Engineer: The target is a PH domain-containing protein from Flavobacterium.

Target sequence: MKKSTYLYSFIMEYDDGSYISQVEATNEREAMISWLENLDITTIDNFSLNDKIRLIEENFIEENPILISGCKNIWCFGLRIKKNKALALVNMIKTLK

Starting nanobody: QVQLQESGGGLVQPGGSLRLSCAASGSISSIRVVGWYRQDPGKGRELVALIFSNGNRDYAGSVKGRFTISRDNAKNTVYLEMSSLKPEDTAVYYCNALTYYYGKPPENFWGQGTQVTVSS

Co-folded model of the target and the binder:
Amino acid sequence: MKKSTYLYSFIMEYDDGSYISQVEATNEREAMISWLENLDITTIDNFSLNDKIRLIEENFIEENPILISGCKNIWCFGLRIKKNKALALVNMIKTLK
Amino acid sequence: QVQLQESGGGLVQPGGSLRLSCAASGSISSIRVVGWYRQDPGKGRELVALIFSNGNRDYAGSVKGRFTISRDNAKNTVYLEMSSLKPEDTAVYYCNALTYYYGKPPENFWGQGTQVTVSS
């Protein structure tokens, strides 16, 4: 059974940077997984390959993204990329393809 | 329930090339990422390269441009093609498979390791 895919846009605020990227996925949880898997960390200061695999191993996808109050199709979630840095804040928006 | 078998290690001169293989069997449909790690005596294990089921690949800075990770889905095998090898690449190389999905805790599966020695 083939499910429809949606376009999801991600805006990550981390360590004085803002990083925007998109993935296609069937739902919000698959979007979060696909986003991290595809994230180009070479453009992000203080985000190493070890940080990326650790986030996956810590099962970051089990947290429910928080639907933004007063909005439709906009969620947020946090990532602890470095212990000595502020939590990365990520907004996920379901957009039209 | 995933079994991994590495092969292809050996002794090579600086500047040489080797191809490591990691053959996977068992419950392989759940594997989301396969990685190569390496370990020197007296040091911790170092992540070298990753290949995700969607085809995305990531490399440690120390090997970027010299190593290539790839997958042959028909053979359920992941390769690490190493070129321009240096003495500092000498290590035991381990293949790792990581399973994860919503509702399933991540699990790591490791191979036995294969020795790569770059002798000057």

Analyst: Every structure and outcome here is computed, and none is measured.

Engineer: Numbering sequentially along each chain, what do Y100N and Y101I do in the nanobody's CDR3?

Analyst: Predicted affinity decreases sharply, and no reliable binding mode emerges. Tyr100 normally hydrogen-bonds to target Glu37 and lies against target Ile56, while Tyr101 only grazes the surface. Losing the ring at 100 is the likelier cause, though the substitutions aren't separated.

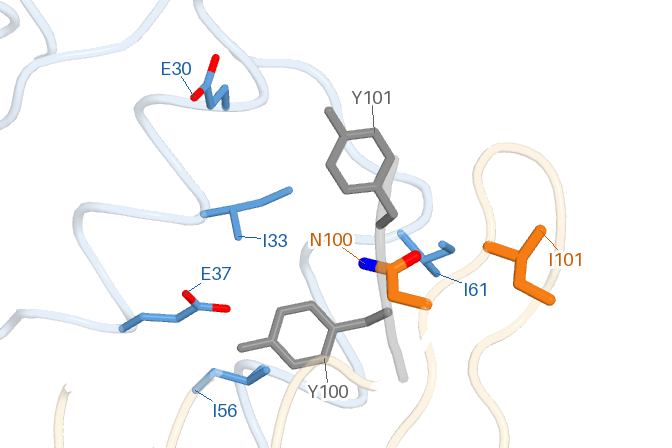
Y100N and Y101I near target Glu37, Ile56 and Ile61, with old side chains gray, new ones orange and target residues blue. Dashes in these pictures mark polar contacts in a single prediction; only those that persist from model to model count as bonds in the text.

Engineer: What about L50W in CDR2 with Y100R?

Analyst: Again predicted affinity decreases steeply, leaving the placement uncertain. Binder Leu50 sits against target Leu49 and Ile53, where tryptophan may be too bulky. Arginine could in principle pair with target Glu37, but it lacks tyrosine's flat ring.

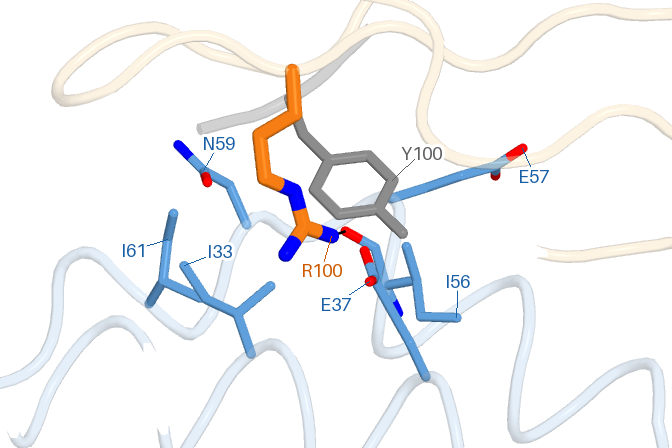
Y100R beside target Ile33, Glu37 and Ile56.

Engineer: And R32T in CDR1 with L98F in CDR3?

Analyst: There is a large decrease in predicted affinity, with no dependable complex. Threonine cannot replace Arg32's salt bridge to target Glu37, and phenylalanine may crowd target Ile53 and Glu57, where Leu98 rests.

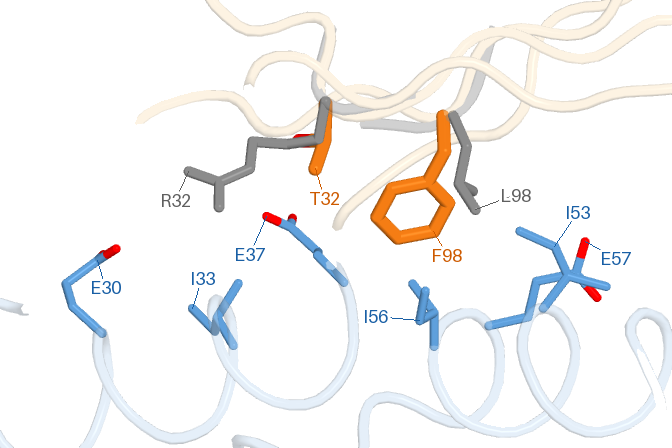
L98F and R32T laid onto the earlier pose, near target Glu37, Ile53 and Glu57.

Engineer: How does N56R in CDR2 fare alone?

Analyst: Predicted affinity increases, making this mutant the running best. Asn56 hydrogen-bonded to the backbone of target Glu37. Arginine instead reaches the backbone of target Asn38 and forms a salt bridge with Asp40 in the adjoining loop. That pairing plausibly outweighs the nearby positive charge of target Lys52 and the loss of binder Gly103's hydrogen bond to target Glu62.

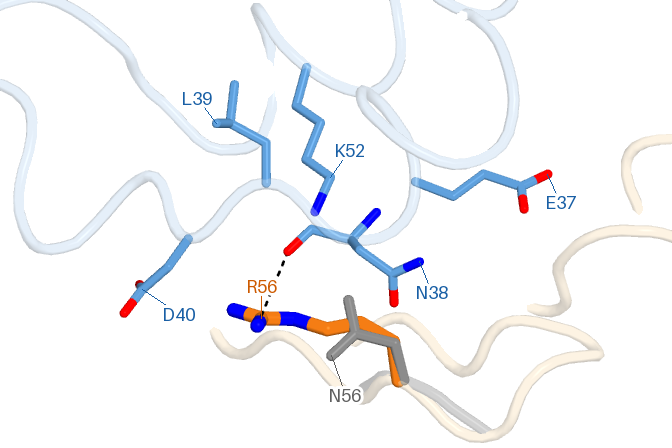
N56R among target Glu37, Asn38, Asp40 and Lys52.

Engineer: With Arg56 kept, what follows from D58G in CDR2 and Y102W in CDR3?

Analyst: Predicted affinity decreases greatly, and the binding mode is unresolved. Glycine removes Asp58's salt bridge to target Lys52 and its contact with Leu49. Tryptophan enlarges a ring lying against target Arg29. Either could be responsible.

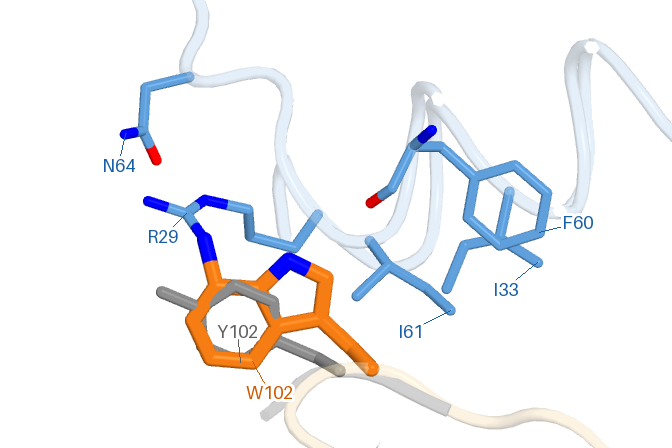
Y102W near target Arg29, Ile33 and Ile61.

Engineer: Suppose the running best takes R56N and D58N.

Analyst: Then predicted affinity decreases. Asn56 returns to the backbone of target Glu37, giving up Asp40. Asn58 still meets target Leu49 and hydrogen-bonds to Lys52, but neutral amides probably hold these charged partners less firmly than salt bridges do.

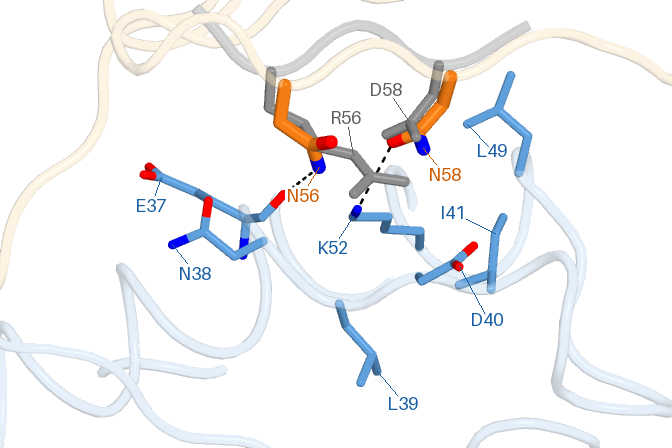
R56N and D58N near target Glu37, Asp40, Leu49 and Lys52.

Engineer: What happens with R32L plus F52L in CDR2?

Analyst: A large decrease in predicted affinity results, and the nanobody docks differently. Arg32 paired with target Glu37, while Phe52 lay against target Glu37, Lys52 and Ile56. The leucines settle instead on a hydrophobic patch including target Ile66, Leu87 and Leu89, suggesting that the charge, the ring or both help fix the original pose.

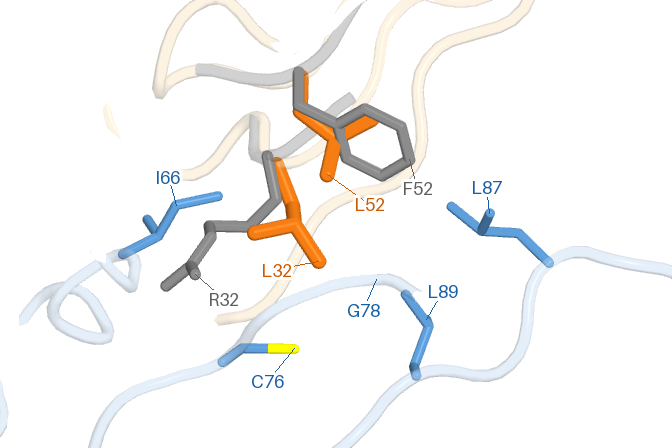
F52L and R32L, with the old binder laid onto the new pose, near target Ile66, Cys76, Leu87 and Leu89.

Engineer: How about V33F in CDR1 with D58E?

Analyst: Predicted affinity decreases heavily, with no trustworthy placement. Binder Val33 only brushes target Ile53, and there may be no room for a ring. Glutamate keeps Asp58's charge but lengthens its reach toward target Lys52.

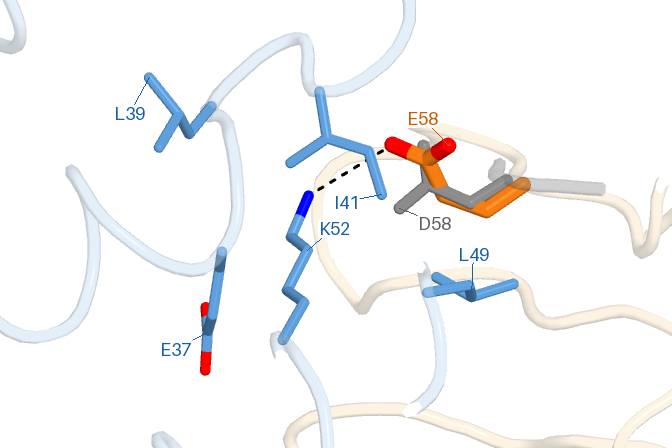
D58E near target Leu49 and Lys52.

Engineer: And V34L in CDR1 with R56N?

Analyst: This mutant's predicted affinity decreases. Neither valine nor leucine at 34 keeps contact with the target. Asn56 again trades the salt bridge with target Asp40 for a backbone hydrogen bond to Glu37, which fits the earlier gain from arginine.

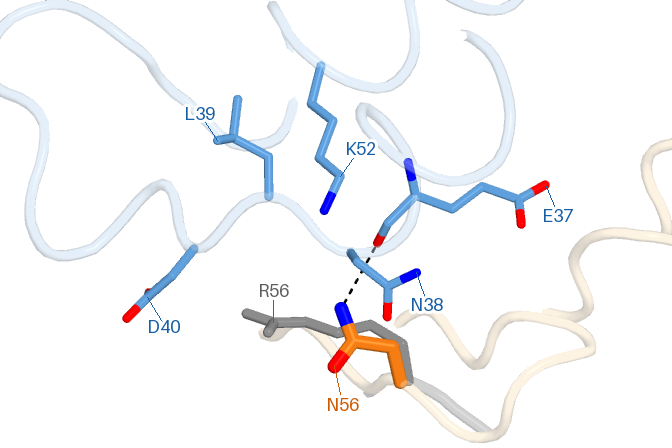
R56N near target Glu37, Asn38 and Asp40.

Engineer: What do N54G in CDR2 and K104E in CDR3 bring?

Analyst: They bring an increase in predicted affinity, and both join the running best. Gly54 gives up a hydrogen bond to target Asn38. Lys104 skimmed target Ile61, and Glu104 skims Asn59. These contacts don't explain the gain, and neither substitution can be credited alone.

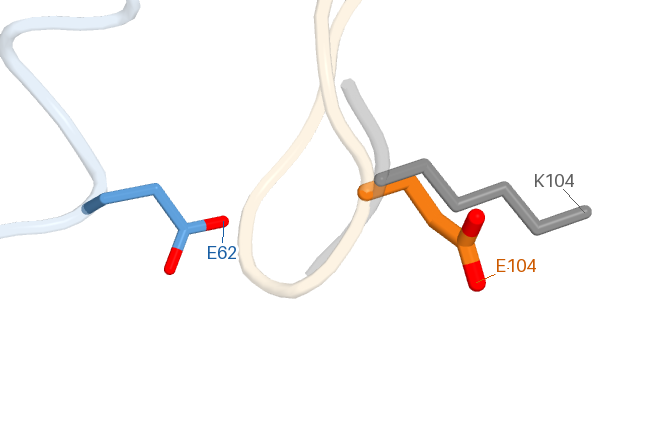
K104E with target Glu62.

Engineer: From there, what about D58F and E104F?

Analyst: Predicted affinity decreases drastically, and no credible complex forms. Glu104 has little contact to lose, so suspicion falls on position 58, where a large neutral ring cannot pair with target Lys52.

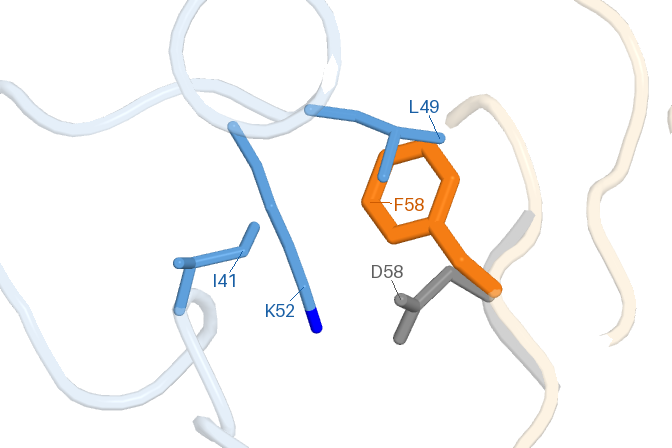
D58F laid onto the earlier pose, near target Ile41, Leu49 and Lys52.

Engineer: How does R57L in CDR2 with Y101G turn out?

Analyst: Predicted affinity increases, and the running best takes both. Position 57 has no lasting target contact before or after. Tyr101 had none by this stage, whereas Gly101 lightly meets target Ile33 and Ile61. Glycine might let the loop settle closer, but such faint contacts leave the cause open.

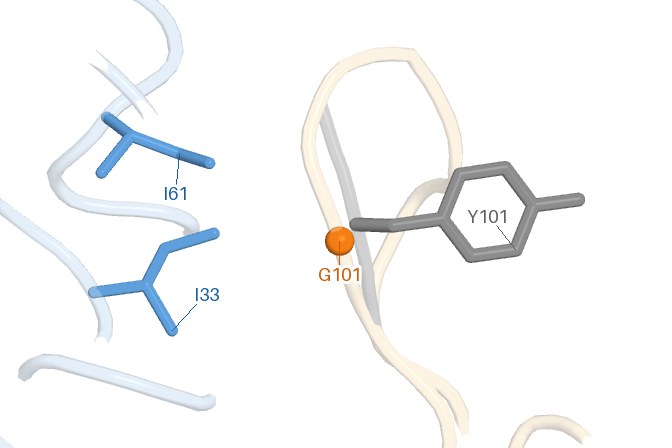
Y101G near target Ile33 and Ile61.

Engineer: On that design, what do D58E and Y102M do?

Analyst: They decrease predicted affinity. Glu58 preserves the contacts with target Leu49 and Lys52, and binder Arg56 regains a hydrogen bond to Asn38's backbone. However, Tyr102 now spans target Arg29 and Ile61, and methionine retains only Arg29. The lost ring may matter, as may the longer acid.

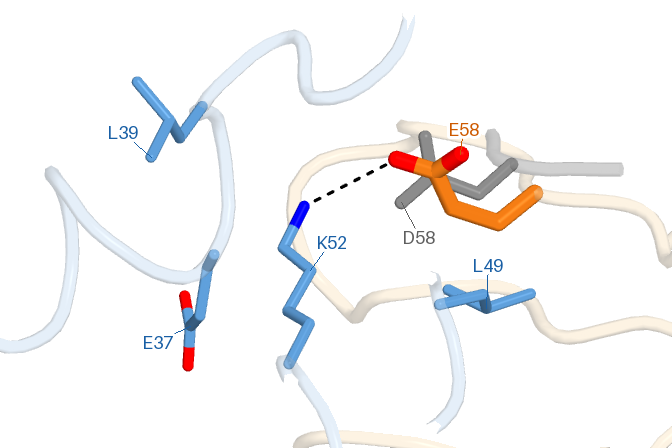
D58E beside target Glu37, Leu49 and Lys52.

Engineer: What about L98R by itself?

Analyst: Predicted affinity decreases. Leu98 rested against target Ile53 and Glu57. Arginine keeps Ile53 and adds a salt bridge to Glu57, but binder Pro106 loses its contact with that glutamate and binder Asn108 its hydrogen bond. The new pair seems to displace more than it supplies.

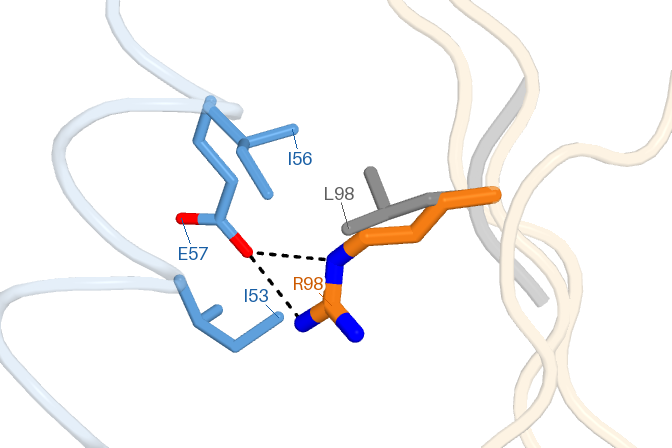
L98R near target Ile53, Ile56 and Glu57.

Engineer: And R32K with D58E?

Analyst: The decrease in predicted affinity is large, although both charges are conserved. Arg32 now bridges target Glu30 and Glu37, while lysine reaches only Glu37. Glu58 keeps its salt bridge and Arg56 again finds target Asn38's backbone, but binder Phe52 loses contact with target Lys52. Arginine's broad, forked head probably suits the neighboring glutamates better.

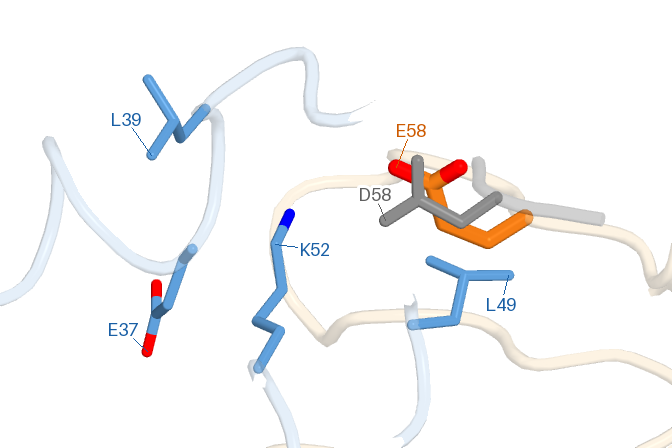
D58E with target Leu39, Leu49 and Lys52.

Engineer: What comes of D58E with Y100F?

Analyst: Predicted affinity decreases sharply, and the pose becomes unreliable. Phenylalanine keeps the ring but lacks the hydroxyl that bonds to target Glu37. Glu58 has been compatible with a defined pose in other mutants, so the hydroxyl looks important, though it isn't isolated.

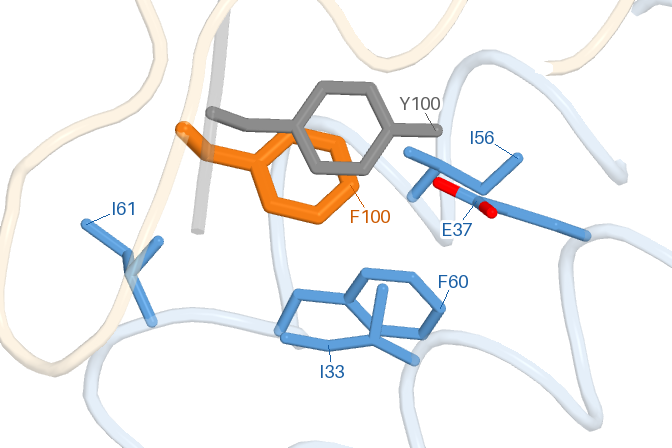
Y100F near target Ile33, Glu37 and Ile56.

Engineer: Which design is best overall?

Analyst: The one carrying N54G, N56R, R57L, Y101G and K104E. Its predicted affinity increases greatly over the start, and its interface is modelled with confidence.

Final sequence: QVQLQESGGGLVQPGGSLRLSCAASGSISSIRVVGWYRQDPGKGRELVALIFSGGRLDYAGSVKGRFTISRDNAKNTVYLEMSSLKPEDTAVYYCNALTYGYGEPPENFWGQGTQVTVSS

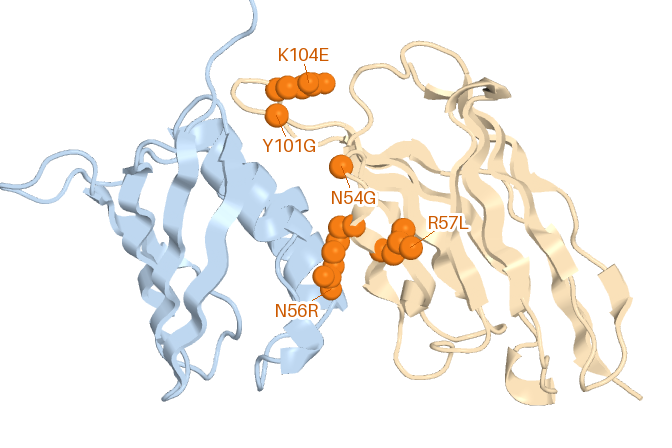
The final complex, with the target pale blue, the binder pale orange and side chains that differ from the start as orange spheres.

Engineer: So what does this target want from a binder?

Analyst: The predictions favor matched charges around a compact hydrophobic patch. On the binder, that means arginine at 32 for target Glu30 and Glu37, arginine at 56 for target Asp40, and aspartate at 58 for target Lys52. Tyrosine at 100 offers target Glu37 a hydroxyl and Ile56 a ring, with Phe52 and Tyr102 adding aromatic contacts. Leucines at 47, 50 and 98 cover target Leu49 and Ile53, while binder Pro106 and Asn108 attend to target Glu57.

The predictions disfavor bulkier residues against that patch and a salt bridge that displaces existing contacts. Every mutant replacing binder Arg32, Asp58 or Tyr100 fares worse, even with conservative swaps, though each carries a second substitution. Binder positions 54, 57, 101 and 104 leave more room for change.